The target was beta-lactamase from Campylobacter rectus.

Target sequence: MKKIIAVCATALNLLCAQINFEGAKAQGDAIVAYKEKQFKDAARLLKTSCDKNIASGCFNLAFLYEEGEGVARDDAKAAKLYDKACYLGSASACNNLSIQYRQGRGVKKDVKKANELAKKACDAGNLRAALLSARHTMAARASKKTTKKRPSFIKNHAIKTIPRAACCLASYTRMV

Starting minibinder sequence: SPEEIAREISRLLDEVARQVRVLRETRGSFGFSEEARDELWRVLQGLRRAFEEFVRENPDADPAEVERLRRLIEELERLL

All structures and outcomes described here were computed with a model and remain unverified by measurement.

## Step 1: Q19F+E57K

Binder Q19, in helix 1, lay against target F21 and K25. Binder E57, in helix 2, touched target A6 and hydrogen-bonded to target T10. The double mutant underperformed in silico, and the starting design remained the parent sequence. The variant could not be placed reliably on the target, so the loss could not be traced to either mutation.

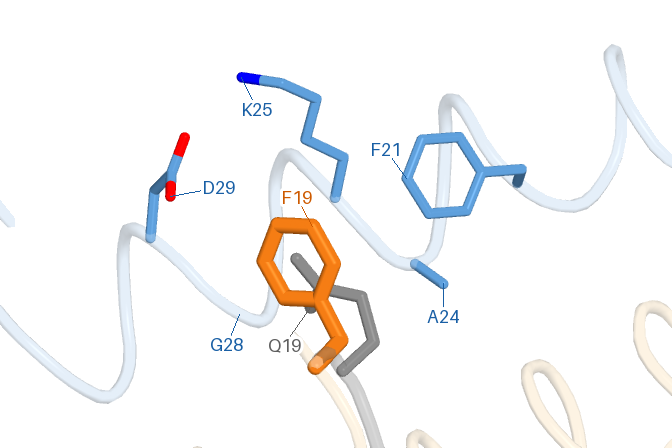
Q19F is shown with target F21, K25 and D29, with the old side chain in gray, the new one in orange and target residues in blue. Each close-up shows one of several predicted models, with close polar atoms joined by dashes; a bond that most other predictions lack is treated as absent in the text.

## Step 2: E8R

Binder E8, in helix 1, rested against target L14. Predicted affinity increased with this charge reversal, and E8R entered the parent sequence. R8 still touched L14, a contact that suits the aliphatic stem of arginine. Binder L12 gained contact with target A17, and a salt bridge to target R128 passed from binder E34 to E35. The benefit may have come from a small reseating of the helices.

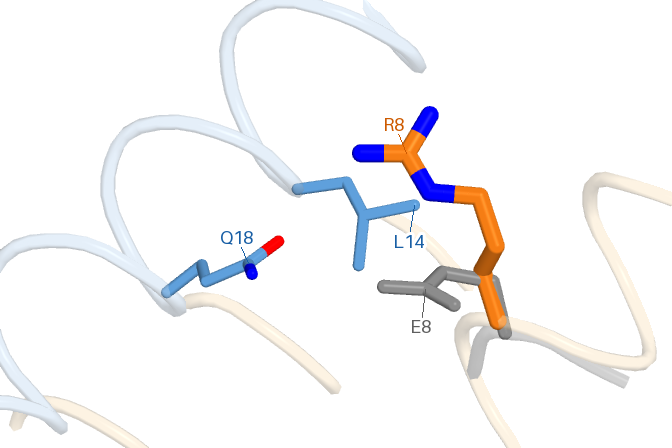
E8R is shown beside target L14 and Q18.

## Step 3: L47E

Binder L47, in helix 2, made a nonpolar contact with target A17. Glutamate was computed to be strongly unfavorable and was discarded. No dependable binding geometry emerged, probably because a carboxylate pressed against alanine would shed water without gaining a polar partner.

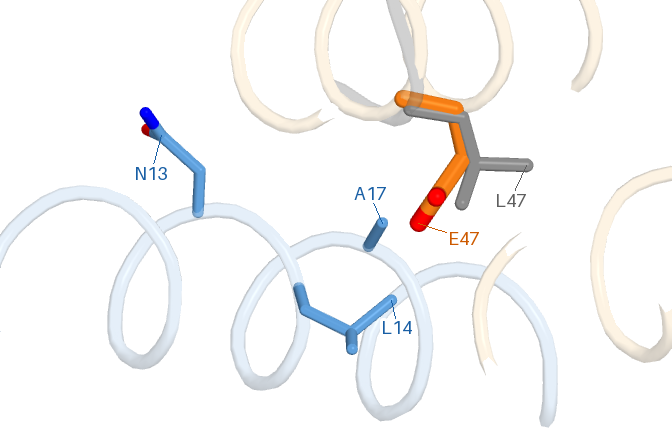
L47E is overlaid on the earlier design's pose, near target N13, L14 and A17.

## Step 4: E15L+W41D

Binder E15, in helix 1, touched target F21, while binder W41, in helix 2, lay against target R135. Predicted affinity decreased sharply, and neither mutation was kept. The model found no convincing arrangement of the complex. Aspartate might complement arginine in charge, but it lacks the broad face of tryptophan. Losing that surface was one plausible cause, although E15L could also have been responsible.

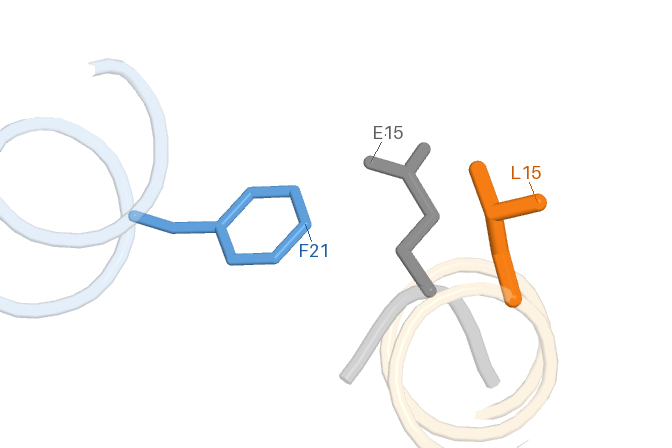
E15L is superimposed on the earlier design's pose beside target F21.

## Step 5: E35D

Binder E35, in helix 2, hydrogen-bonded to target S90 and the backbone of A91, and formed a salt bridge with target R128. Shortening it was predicted to be harmless but brought no gain, so the parent sequence stood. D35 preserved the S90 bond and the salt bridge and touched target S56, while binder A50 lost contact with target N13. Either acid apparently reached enough of this polar patch.

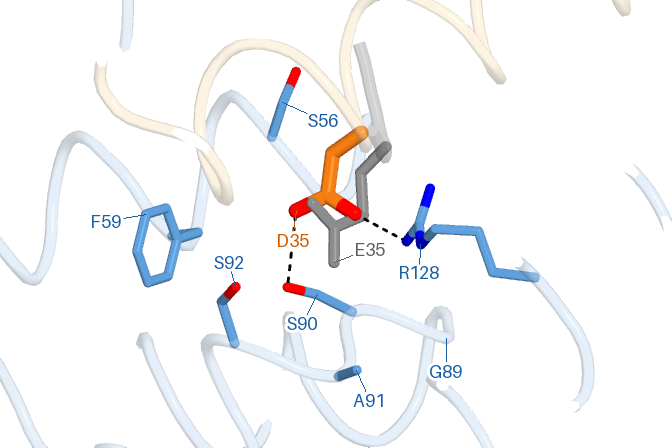
E35D is shown among target S56, S90, A91, S92 and R128.

## Step 6: F32G

Binder F32, in the loop between helices 1 and 2, had no persistent contact with the target. The glycine variant outperformed the parent sequence in silico by a wide margin and replaced it.

G32 only grazed target S56, F59 and N60, but its neighbors rearranged. The backbone of binder G31 formed a hydrogen bond to target N60, and binder F30 left target N60, F63 and L64 for I31. Binder Q19 also gained a hydrogen bond to target D29. Glycine removes bulk and permits unusual backbone angles, which probably let the loop settle more comfortably against the target.

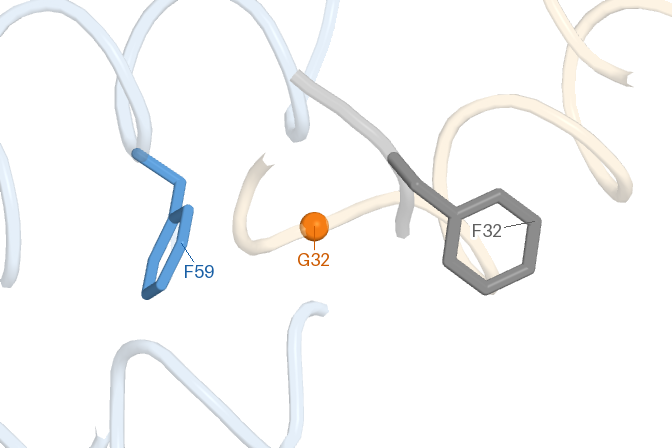
F32G is shown near target F59, with the old binder laid onto the new pose.

## Step 7: E65V

Binder E65 sat in helix 3 with no regular partner on the target. The variant was far inferior by the score and was dropped. V65 made no lasting contact either, yet binder E39 lost its hydrogen bonds to the backbone of target A55 and S56. Binder Q19 lost its bond to target D29, and binder F30 returned to target N60, F63 and L64. Valine is a poorer helix former than glutamate and may have disturbed the fold, but local contacts did not explain the result.

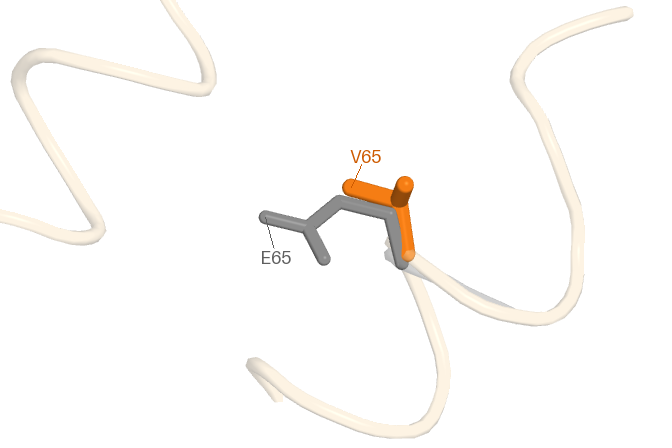
E65V is shown with no target residue close enough to draw.

## Step 8: E39D

Binder E39, in helix 2, lay against target I54 and hydrogen-bonded to the backbone of target A55 and S56 and to the S56 side chain. Predicted affinity decreased, so glutamate stayed.

D39 retained the I54 and S56 interactions but lost the bond to A55. Binder Q19, V22 and L40 also lost interactions with target D29, V32 and F21, respectively, although binder D38 gained a salt bridge to target R135. The extra methylene of glutamate seemed to provide reach that this site needed.

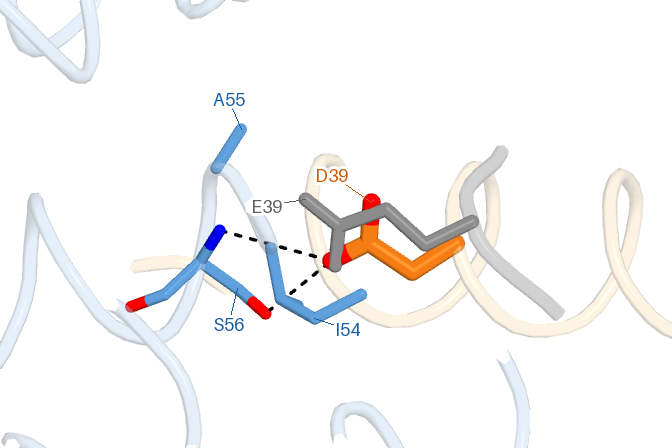
E39D is shown against target I54, A55 and S56.

## Step 9: E39D+L72Q

The same shortening of binder E39, opposite target I54 to S56, was paired with a mutation of binder L72, a helix 3 residue without sustained target contact. The pair was predicted to be very harmful and was not retained. D39 again missed the A55 backbone, and Q72 found no steady partner. Binder L12, Q19 and V22 lost interactions with target A17, D29 and V32. The decline exceeded that of E39D alone, suggesting that the polar glutamine weakened the binder's internal packing.

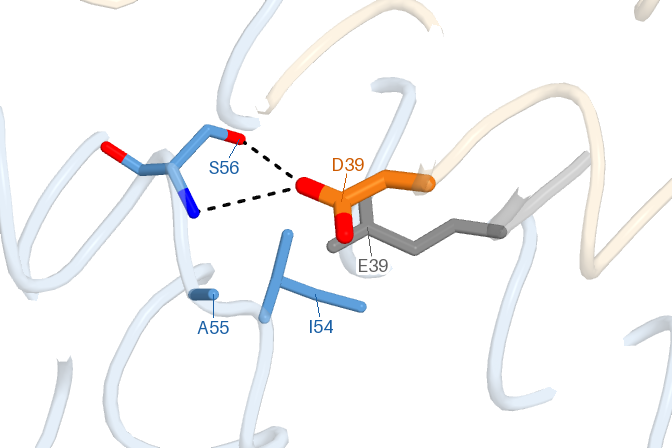
E39D, from the E39D+L72Q variant, is shown with target I54, A55 and S56.

## Step 10: E39D+F54L

Here the change to binder E39, the partner of target A55 and S56, came with a mutation of binder F54, in helix 2, which only brushed target T10. This variant greatly underperformed in silico, leaving the parent sequence unchanged.

L54 still skimmed T10. D39 kept contact with target I54 and the S56 side chain but no longer bonded to the target backbone. Helix 1 lost the same interactions as in step 9, while binder I5 reached T10. The phenylalanine may have helped to space the binder's helices, so that its loss compounded the effect of E39D.

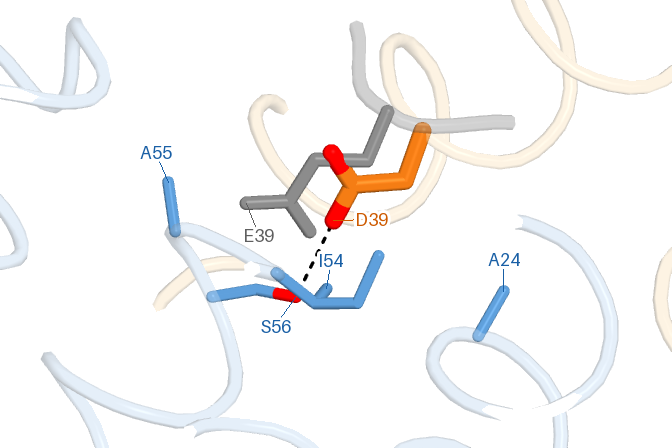
E39D, from the E39D+F54L variant, is shown with target A24, I54, A55 and S56.

## Step 11: A36M

Binder A36, in helix 2, made only glancing contact with target Q27 and S56. Methionine was computed to be highly unfavorable, and alanine was retained. M36 pressed against Q27, binder F30 reached target N60 and binder D38 paired with target R135, while binder Q19 lost its bond to target D29. The added contacts did not account for the decline. The longer side chain may have crowded a place where the proteins approached closely.

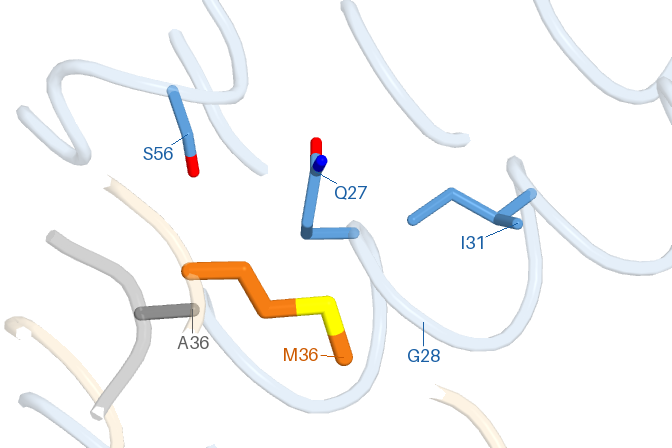
A36M is shown among target Q27, G28, I31 and S56.

## Step 12: E39N

This mutation put a shorter, neutral amide in place of binder E39, which touched target I54 and hydrogen-bonded to target A55 and S56. Predicted affinity decreased steeply, and the mutation was rejected. The binder's position became uncertain. Since aspartate alone had cost less, both charge and length probably mattered. Target A55 and S56 began a helix, where free backbone NH groups typically welcome a carboxylate.

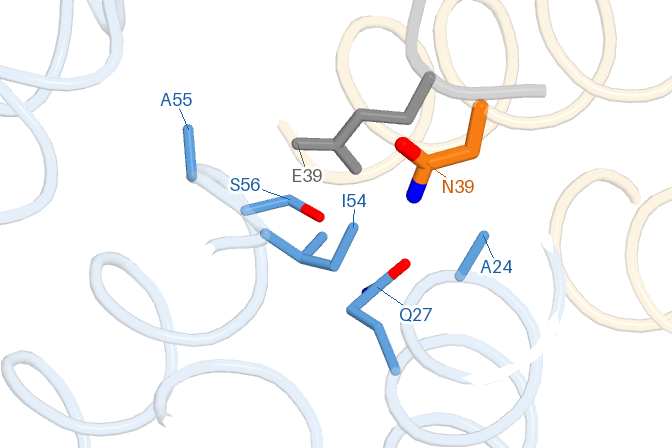
E39N is overlaid on the earlier design's pose, near target Q27, I54, A55 and S56.

## Step 13: S29V+F30M

In the binder's loop, S29 lightly touched target K35, and F30 rested on target I31. The double mutant was superior by the score and became the parent sequence.

V29 lay against I31 and K35, while M30 extended across target I31, Y34, N60 and F63. Binder Q19, V22 and T26 gave up interactions with target D29, V32 and K35. Valine added nonpolar surface, and flexible methionine may have followed this partly aromatic patch better than a rigid ring. Neither mutation was tested alone, so the gain belonged to the pair.

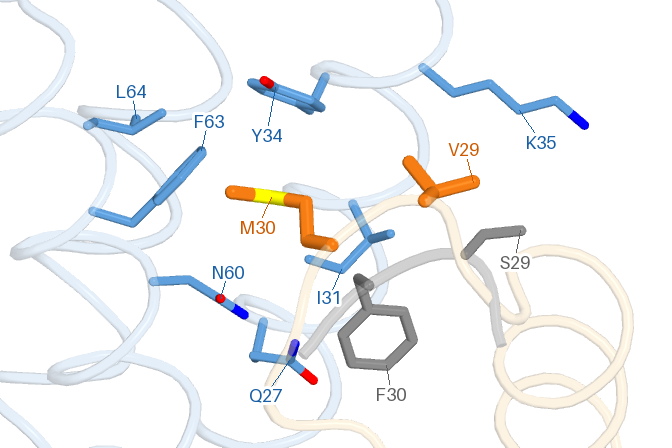
S29V+F30M is shown with target I31, Y34, K35, N60 and F63.

## Step 14: S10A

Binder S10, in helix 1, made no consistent contact with the target. Predicted affinity was essentially unchanged, and serine stayed. A10 likewise did not engage the target, so either small residue appeared acceptable.

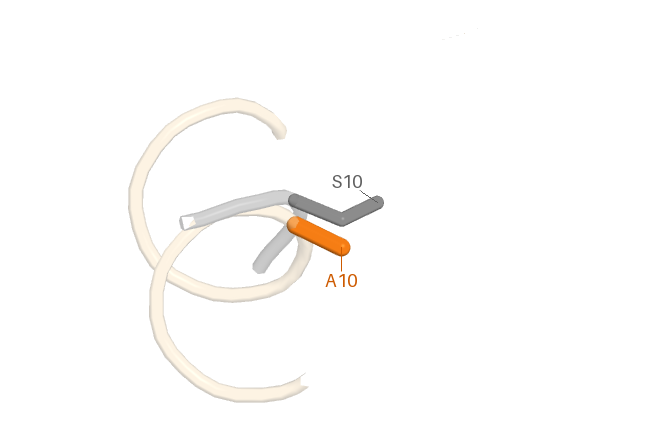
S10A is shown with no target residue near enough to appear.

## Step 15: G28Q+D38W

Binder G28, in the loop, had no stable target contact, whereas binder D38, in helix 2, formed a salt bridge with target R128. Together the mutations were predicted to be harmful, and both were set aside. Q28 found no partner, and W38 lay against target R128 and L131. Binder Q19 and L40 regained interactions with target D29 and F21. Loss of the charge pair or of the loop's glycine flexibility could have outweighed these additions.

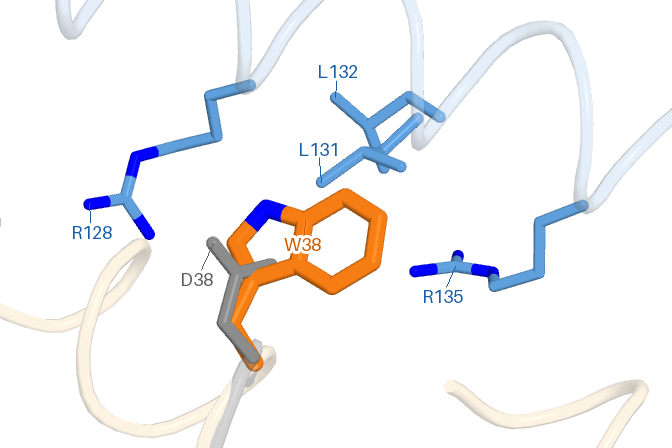
D38W is shown beside target R128, L131, L132 and R135.

## Step 16: V20I

Binder V20, in helix 1, lacked any lasting target contact. The variant performed about as well as the parent sequence in silico and was not adopted. I20 also stayed out of the interface, and binder L12 lost contact with target A17. The added carbon was apparently tolerated.

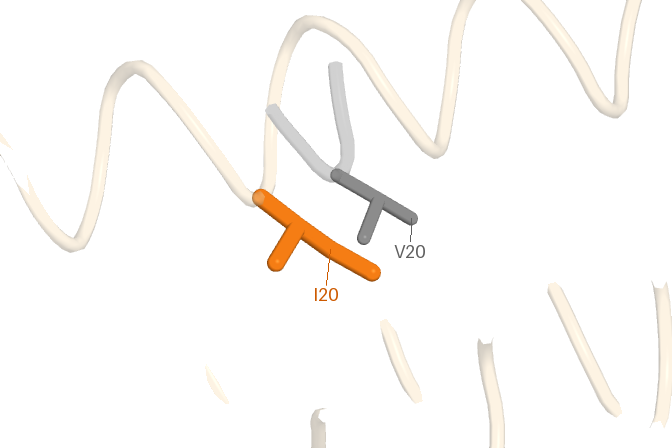
V20I is shown with no target residue within drawing range.

## Step 17: E35D+E57R

In helix 2, binder E35 now touched target S56 and hydrogen-bonded to target S90 and S92, while binder E57 touched target A6. The combination was computed to be roughly neutral and was not carried forward. D35 kept the S56 contact and the S90 bond but lost the S92 bond, and R57 disengaged from the target. Position 57 thus seemed to tolerate a positive charge. That cast some suspicion on Q19F in step 1, although both the substitution and the parent sequence differed.

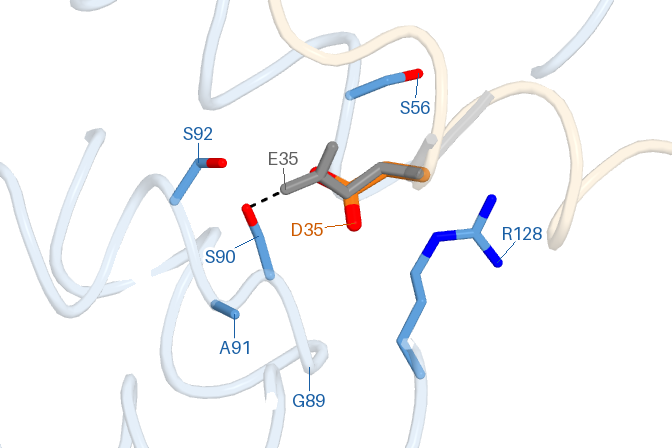
E35D is shown with target S56, S90, S92 and R128.

## The resulting design

The best design carried E8R+S29V+F30M+F32G. It far outperformed the starting design in silico, and its interface was predicted with confidence.

Final sequence: SPEEIARRISRLLDEVARQVRVLRETRGVMGGSEEARDELWRVLQGLRRAFEEFVRENPDADPAEVERLRRLIEELERLL

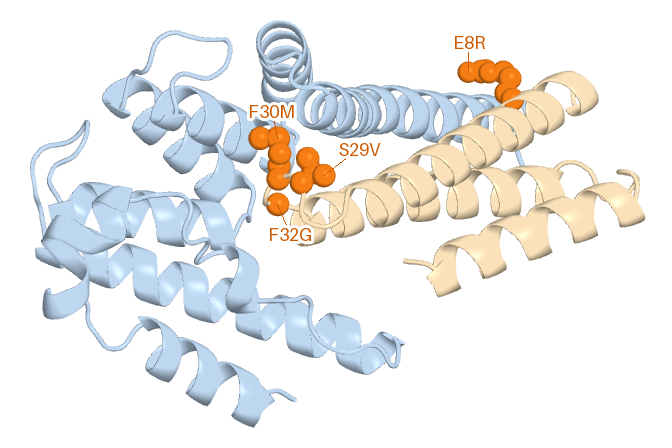
The whole final complex is shown with the target in pale blue, the binder in pale orange and the side chains that differ from the start as orange spheres.

The predictions favored a largely nonpolar contact along target L14, A17 and F21, supplied by binder I9, L12, V16, V43 and L47, with arginine preferred to glutamate at position 8. In the binder's loop they favored glycine at 32, which left the G31 backbone bonded to target N60, and the V29 and M30 pair around target I31.

On the polar side, they favored acids on binder helix 2. Position 39 did best with a full-length glutamate facing target A55 and S56, whereas position 35 accepted either acid beside target S90. Binder D38 and W41, opposite target R128 and R135, also appeared worth keeping, although they were changed only in double mutants.

The predictions disfavored an acid at binder position 47, bulk at 36, and a shorter or uncharged residue at 39. They also argued against E65V and, in the presence of E39D, against L72Q and F54L, all at positions that scarcely met the target but may have held the binding surface in shape.